Biochemist: The target is a polyketide cyclase/dehydrase from Actinomycetes, and the design is a 65-residue minibinder.

Target: MTDTAHVVRSVTVEIDAPAAVVWDVLVDFAAYPQWNPFTVVAASTLEIGSPIDLTLPAYDGSGGLFDTREFIRIVDPPRHLRYDNDGQIPGVLGSRDQWVTDLGPGRSSYVTTDTISGELADTAMELTGEWMQSGFDAVAHALKARAERVWAGRSGA

Starting binder: MESFERKIPEGKFGFLRSMLIHVMDKNDDDDDDDDDDDDDDDDEIRKKIKLIASLMKEFVREYMQ

This is the structural model for those sequences.
Amino acid sequence: MTDTAHVVRSVTVEIDAPAAVVWDVLVDFAAYPQWNPFTVVAASTLEIGSPIDLTLPAYDGSGGLFDTREFIRIVDPPRHLRYDNDGQIPGVLGSRDQWVTDLGPGRSSYVTTDTISGELADTAMELTGEWMQSGFDAVAHALKARAERVWAGRSGA
Amino acid sequence: MESFERKIPEGKFGFLRSMLIHVMDKNDDDDDDDDDDDDDDDDEIRKKIKLIASLMKEFVREYMQ
């Protein structure tokens, strides 16, 4: 019938910190429990093809957590991190991108997306689309706040 | 000691189950308005249910092995 690709895209935030500072926060997975309201736990070596293990809030509103594994595809410091589910749920391919853009001295931007495709993509979007949108927006705001705090501490602001 | 299976993420089965429930709830709502047995929408929903159920059965078989 239809095999439509969907994109969930966070707000784009502008950050009063250099892209390298934002990147350092983004890949410091051990610190995620301190600041990340959506990806509560993350673990990865960032080797291409290796796993990234994630703990996320349940999409059913139960207040519970669940674990999932994805796989690293792109690590291009300080600007691009990609991981995807490696087709481990046939019919649903989810590819997560996180982008950091240099906007000049002490300024950067961040946006994150997930591209959902496959025969069951429409069903996956109906079930989880709002959950992803809300979570990704929360990550964007929290990353901005964390990175700006880190940068202000370094710059003596 | 032999907890090799703990590396298998349990969330994938839960996600499949959640999709199945979602599609079945949607199908129940649509059935009240549809007395034909050849509607294209019914065929797509039935295909989705069968696909999800098949994936869940395969996952359980592999996990329980």

What does the site look like?

Structural biologist: The target offers strand residues Asp53 and Phe66 to Arg69, loop residues including Tyr59, Gln88, Ile89, Pro90 and Leu120, and a helical stretch from Thr123 to Thr128. All the structures and outcomes we discuss are computed, and none is measured. Mutations are always in the binder, and each round is compared with the parent, the best design so far.

Biochemist: What happens with Ile8Leu in the first helix and Leu55Ile in the second?

Structural biologist: The starting design has no reliable placement, so neither old residue has known contacts. Computed binding goes up, making this the parent. Ile55 rests on target Pro90, while Leu8 finds no lasting partner. Their contributions can't be separated.

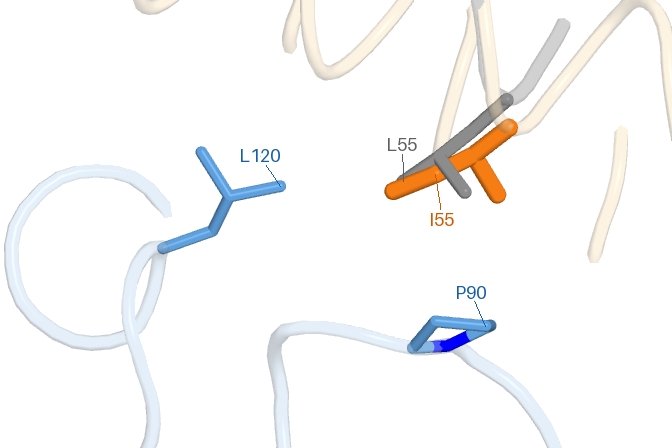
Leu55Ile near target Pro90 and Leu120, with the old side chain gray, the new one orange and target residues blue. Here and below, any dashes link polar atoms that lie close in one sampled model; a bond that most other predictions lack is treated as absent in the text.

Biochemist: Next come Phe15Leu and Ile52Tyr. What do they replace?

Structural biologist: Phe15, in the first helix, lies against target Tyr59, Ile89, Ala124, Leu127 and Thr128, with a backbone hydrogen bond to Tyr59. Ile52, in the second, touches target Leu120. The variant is predicted to bind far more weakly and loses any dependable pose. Either change could spoil the nonpolar fit.

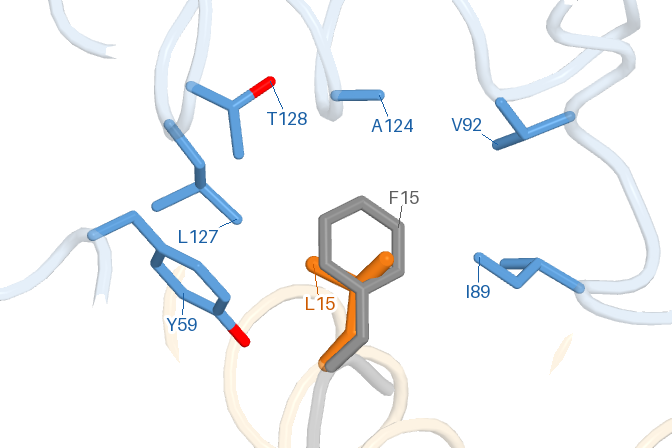
Phe15Leu with target Tyr59, Ile89, Ala124 and Leu127.

Biochemist: And Pro9Ala?

Structural biologist: Pro9 sits in the first helix without a steady target contact. Computed binding goes up sharply, and Ala9 is kept. It has no partner either, but binder Phe4 now meets target Asp53, and Leu8 meets Asp67 and Thr68, although binder Lys48 loses a salt bridge to target Asp122. Proline cannot donate a backbone hydrogen bond, so alanine probably lets the helix form and settle better.

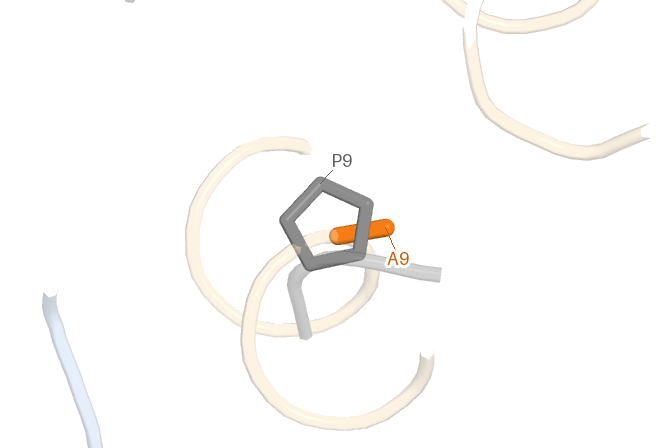
Pro9Ala, with no target residue near enough to draw.

Biochemist: What about Phe15Leu alone?

Structural biologist: Phe15 has the same five partners as before. Computed binding goes down steeply. Leu15 holds only target Tyr59, and binder Lys12 and Met19 lose packing on target Gln88 and Leu120, respectively. Leucine seems too small to span this patch.

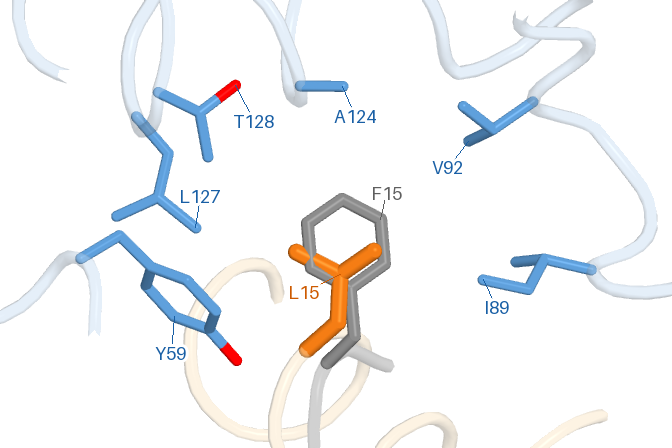
Phe15Leu with target Tyr59, Ile89, Leu127 and Thr128.

Biochemist: How do Ser18His and Ile52Thr fare?

Structural biologist: Ser18, in the first helix, touches target Leu127, and Ile52 touches Leu120. The pair is predicted to bind much more weakly. His18 adds packing and a hydrogen bond with target Tyr59, but Thr52 only grazes Leu120. Lost nonpolar cover may be the cost, though histidine could also be responsible.

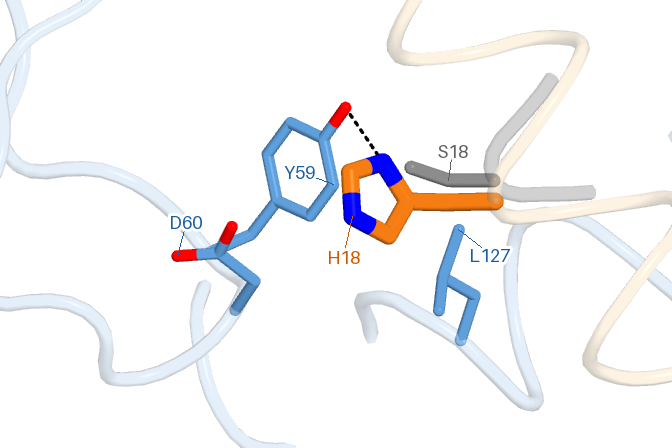
Ser18His with target Tyr59, Asp60 and Leu127.

Biochemist: Then Phe4Tyr with Gly11Asn, both in the first helix?

Structural biologist: Phe4 leans on target Asp53, and Gly11 hardly reaches Asp67. Computed binding goes up, and both enter the parent. Tyr4 hydrogen-bonds to Asp53 and also touches Asp67. Asn11 lies against target Phe66 and hydrogen-bonds to the Asp67 backbone. Both plausibly suit these polar strands.

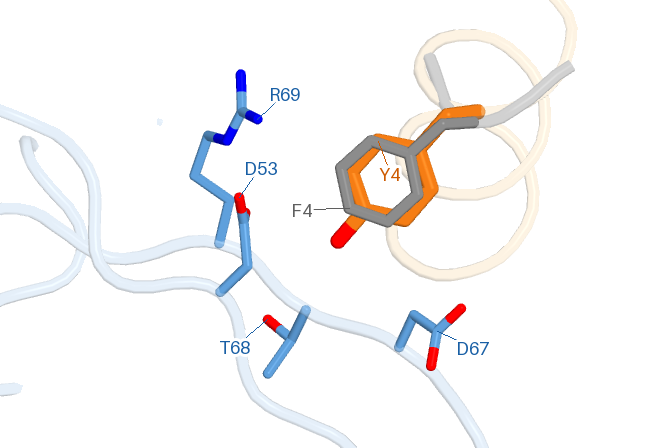
Phe4Tyr with target Asp53, Asp67, Thr68 and Arg69.

Biochemist: What do Lys12Tyr and Lys48Trp do?

Structural biologist: Lys12 touches target Gln88 and Ile89, hydrogen-bonding to Gln88. Lys48, in the second helix, hydrogen-bonds to target Thr123. Here computed binding goes down a long way. Tyr12 keeps the packing and hydrogen-bonds instead to target Thr68 and the Arg69 backbone. Trp48 gives up its bond to lie against target Met1, Glu119 and Leu120, and binder Tyr4 loses its bond to Asp53. The bulky tryptophan may fit poorly, but this round can't isolate it.

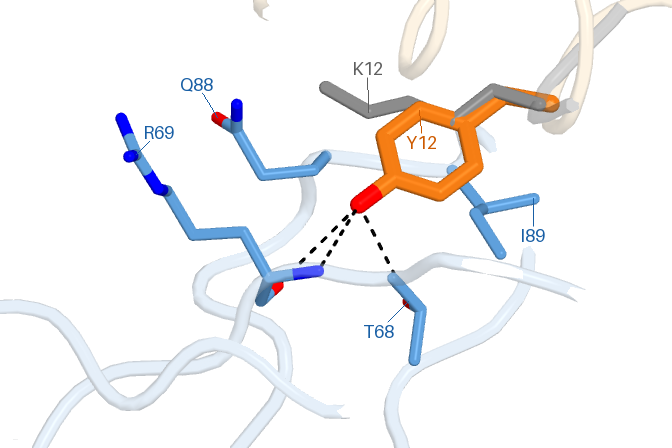
Lys12Tyr with target Thr68, Arg69, Gln88 and Ile89.

Biochemist: Does Ile55Val matter?

Structural biologist: Ile55 rests on target Pro90. Computed binding is about unchanged, so the parent stays. Valine still reaches Pro90, suggesting that the extra carbon adds little.

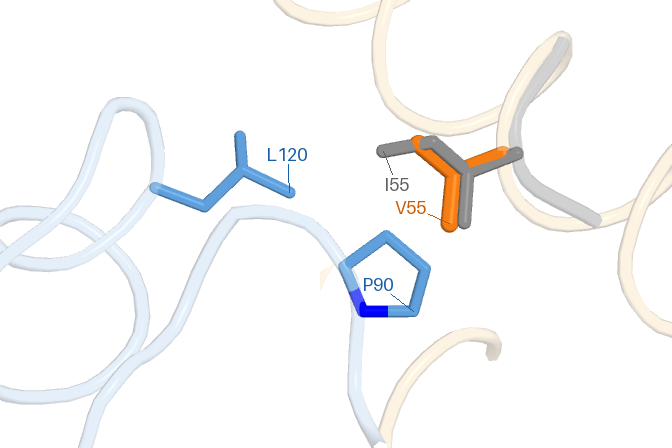
Ile55Val with target Pro90 and Leu120.

Biochemist: And Lys12Tyr paired with Met19Leu?

Structural biologist: Lys12 again holds target Gln88 and Ile89, while Met19, in the first helix, touches Val92, Leu120, Thr123 and Ala124. This design is predicted to bind more tightly and becomes the parent. Tyr12 makes the same bonds to Thr68 and Arg69, and Leu19 trades Val92 for Leu127. Binder Ile55 gains target Leu120 and binder Phe59 gains Pro90, while Tyr4 shifts toward Arg69 and drops its Asp53 bond. Tyr12 can evidently be accommodated, which points to Trp48 as the earlier problem, though Leu19 might be compensating.

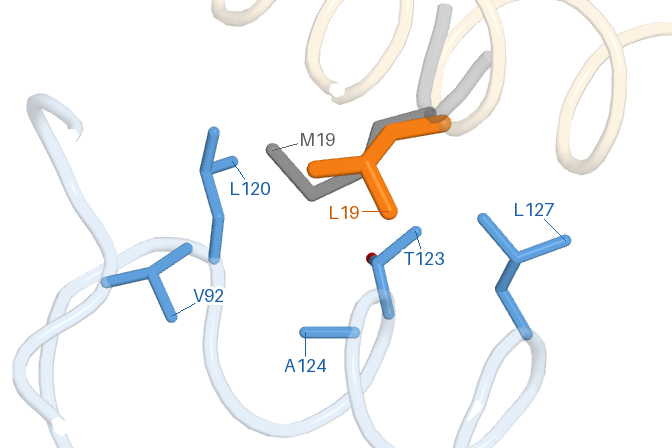
Met19Leu with target Leu120, Thr123, Ala124 and Leu127.

Biochemist: What of Glu2Thr and Tyr4Arg?

Structural biologist: Glu2 has no steady partner, and Tyr4 touches target Asp53 and Arg69. Computed binding holds level, and neither is kept. Thr2 stays free. Arg4 forms a salt bridge with Asp53 but sits near the positive Arg69, and binder Lys7 loses its bridge to target Asp67. Those effects may cancel.

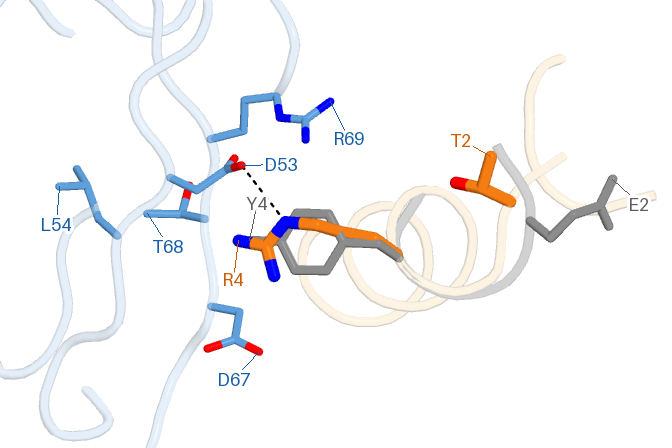
Tyr4Arg, made with Glu2Thr, beside target Asp53, Asp67 and Arg69.

Biochemist: How about Tyr12Leu?

Structural biologist: Tyr12 links target Thr68 and Arg69 with Gln88 and Ile89. With leucine, the binder is predicted to bind more weakly. Leu12 keeps only Gln88 and Ile89, and binder Phe15 and Leu19 each lose a contact. Tyrosine's reach and hydrogen bonding probably tie the strand to the loop.

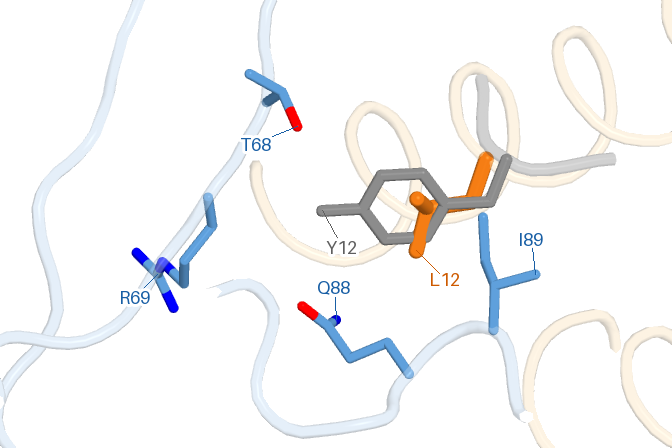
Tyr12Leu with target Thr68, Arg69, Gln88 and Ile89.

Biochemist: And Ala53Lys, in the second helix?

Structural biologist: Ala53 makes no lasting target contact. Computed binding stays about the same, as does the parent. Lysine finds no partner either, so it presumably faces solvent.

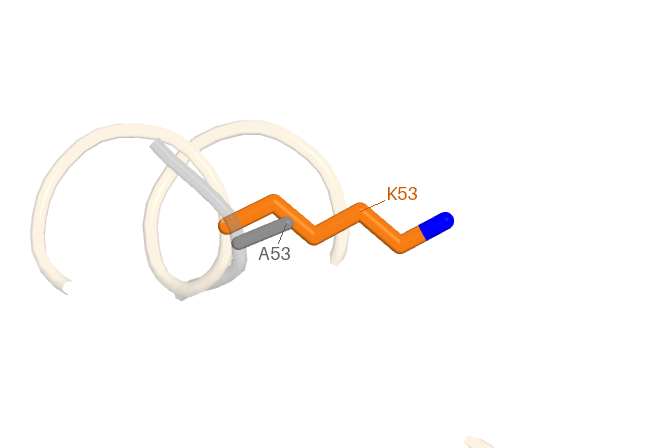
Ala53Lys, with no target residue close enough to show.

Biochemist: What about reversing charges in that helix with Asp43Lys and Lys47Glu?

Structural biologist: Neither old residue engages the target. There is no real change in computed binding, and the pair is set aside. Binder Tyr4 picks up target Asp67, but the new side chains stay unpaired, probably too distant to matter.

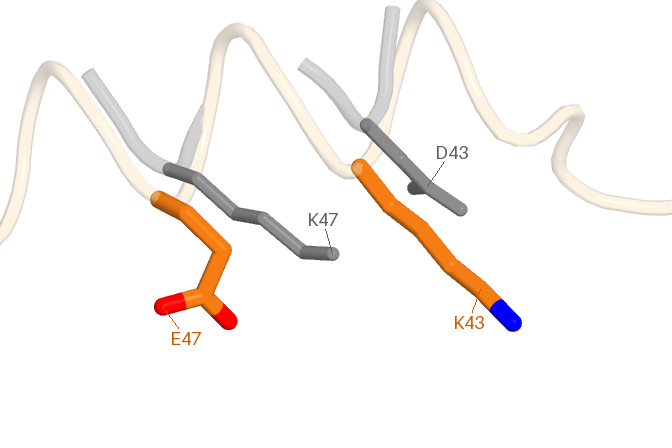
Asp43Lys and Lys47Glu, with no target residue in drawing range.

Biochemist: Then Leu8Ile with Asp37Gly?

Structural biologist: Leu8 lies on target Thr68 and Arg69, and Asp37, in the connecting loop, has no steady partner. Computed binding is much as before, so the parent stands. Ile8 touches Asp67 and Thr68, apparently an equivalent fit, and Gly37 remains free.

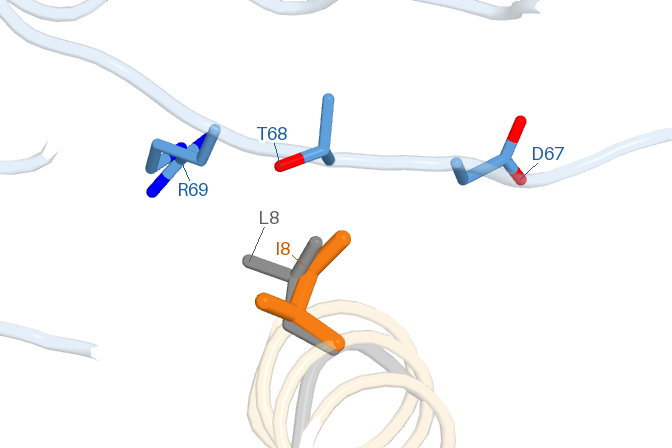
Leu8Ile with target Asp67, Thr68 and Arg69.

Biochemist: What happens with Glu5Ile and Leu8Val?

Structural biologist: Glu5, in the first helix, forms a salt bridge with target Arg69, which Leu8 touches along with Thr68. Computed binding goes down heavily. Ile5 has no partner, Val8 shifts to Asp67 and Thr68, and binder Tyr4 also leaves Arg69. Since Ile8 makes a similar shift harmlessly, the lost salt bridge is the likelier cause, though valine's smaller size could contribute.

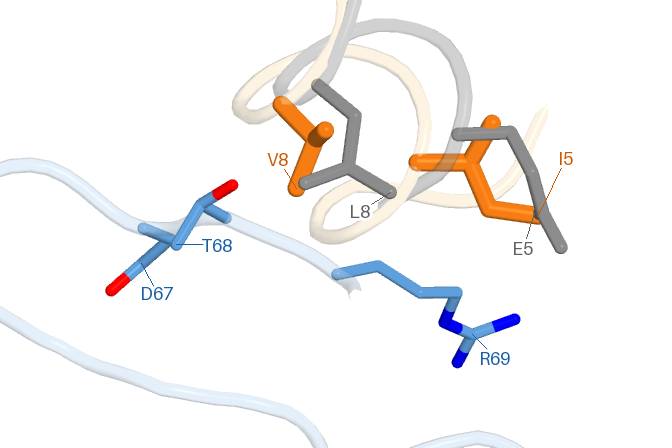
Leu8Val and Glu5Ile with target Asp67, Thr68 and Arg69.

Biochemist: And Phe15Ile with Leu51Met?

Structural biologist: Phe15 now touches target Tyr59, Ile89 and Thr128, with its backbone bond to Tyr59. Leu51, in the second helix, touches Leu120. The variant is predicted to bind more weakly. Ile15 gains target Phe66 but loses Thr128 and the bond, while Met51 adds Glu119. That fits a preference for the ring at position 15, although methionine may share the blame.

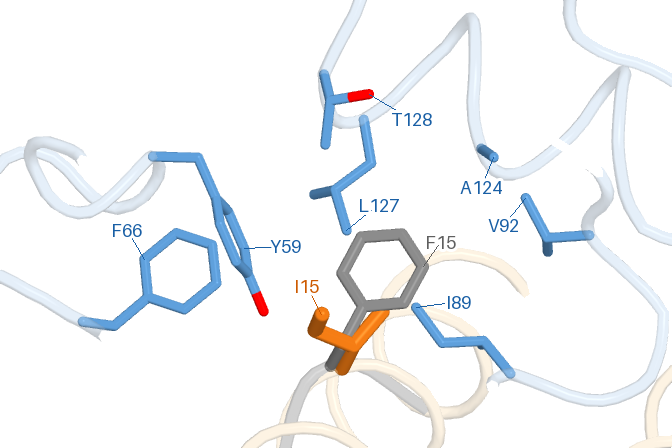
Phe15Ile with target Tyr59, Phe66, Ile89 and Thr128.

Biochemist: How do Leu19Ile and Val23Phe compare?

Structural biologist: Leu19 covers target Leu120, Thr123, Ala124 and Leu127, while Val23, one helical turn on, just brushes Thr123. Computed binding goes down. Ile19 keeps only Thr123 and Ala124, and Phe23 still only brushes Thr123. Binder Phe15 loses its backbone bond, and Leu51 leaves target Leu120. Isoleucine's branching may fit less well, but the pairing leaves that open.

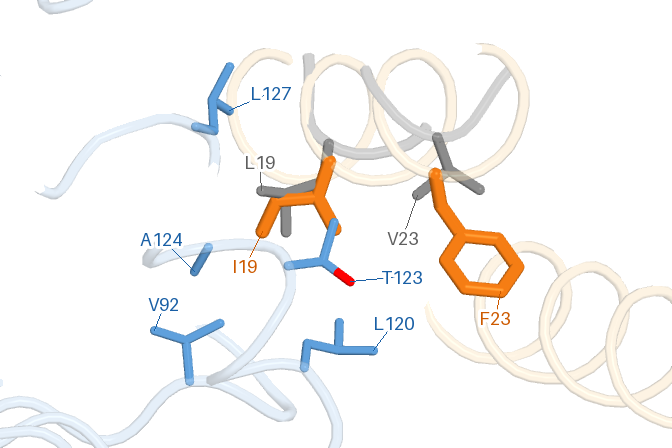
Leu19Ile, made with Val23Phe, near target Leu120, Thr123, Ala124 and Leu127.

Biochemist: What about Leu19Ser and Leu51Phe?

Structural biologist: Leu19 has those same four partners and shares target Leu120 with Leu51. This version is predicted to bind far more weakly, with no trustworthy pose. A small polar serine could leave the nonpolar patch uncovered, or phenylalanine could crowd it.

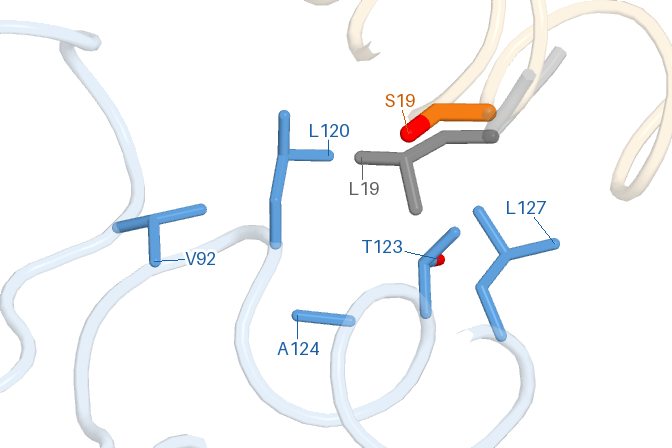
Leu19Ser with target Val92, Leu120, Ala124 and Leu127.

Biochemist: Which design is best overall?

Structural biologist: The parent from the ninth round, carrying Phe4Tyr, Ile8Leu, Pro9Ala, Gly11Asn, Lys12Tyr, Met19Leu and Leu55Ile. It is predicted to bind far more tightly than the start, with a confidently modelled interface.

Final binder: MESYERKLAENYFGFLRSLLIHVMDKNDDDDDDDDDDDDDDDDEIRKKIKLIASIMKEFVREYMQ

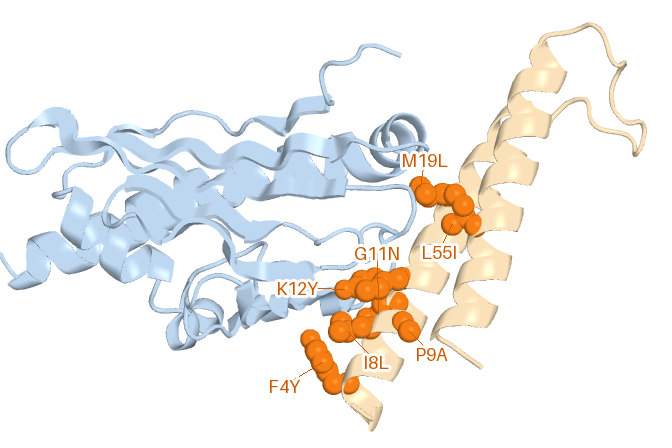
The final complex, with the target pale blue, the binder pale orange and side chains that differ from the start as orange spheres.

Biochemist: So what does this target want from a binder?

Structural biologist: The predictions favor a proline-free first helix carrying most of the interface. Its nonpolar center is the Phe15 ring against target Tyr59 and Ile89, with Leu19 against target Leu120 through Leu127. Along the strands, they favor Tyr12 and Asn11 for hydrogen bonds, Glu5 opposite target Arg69, and Lys7 opposite target Asp67. Position 8 takes leucine or isoleucine, and position 4 tyrosine or arginine. Binder His22 and Lys26 meet target Glu126, though neither is varied.

In the second helix, they favor aliphatic side chains at 51, 52 and 55 over target Leu120 and Pro90, with binder Phe59 also on Pro90. Positions 2, 37, 43, 47 and 53 look tolerant. The clearest things to avoid are proline at 9 and leucine at 12 or 15. On evidence from paired mutations only, the predictions also disfavor a nonpolar residue at 5, serine or isoleucine at 19, threonine at 52, and bulky rings at 48, 51 or 52.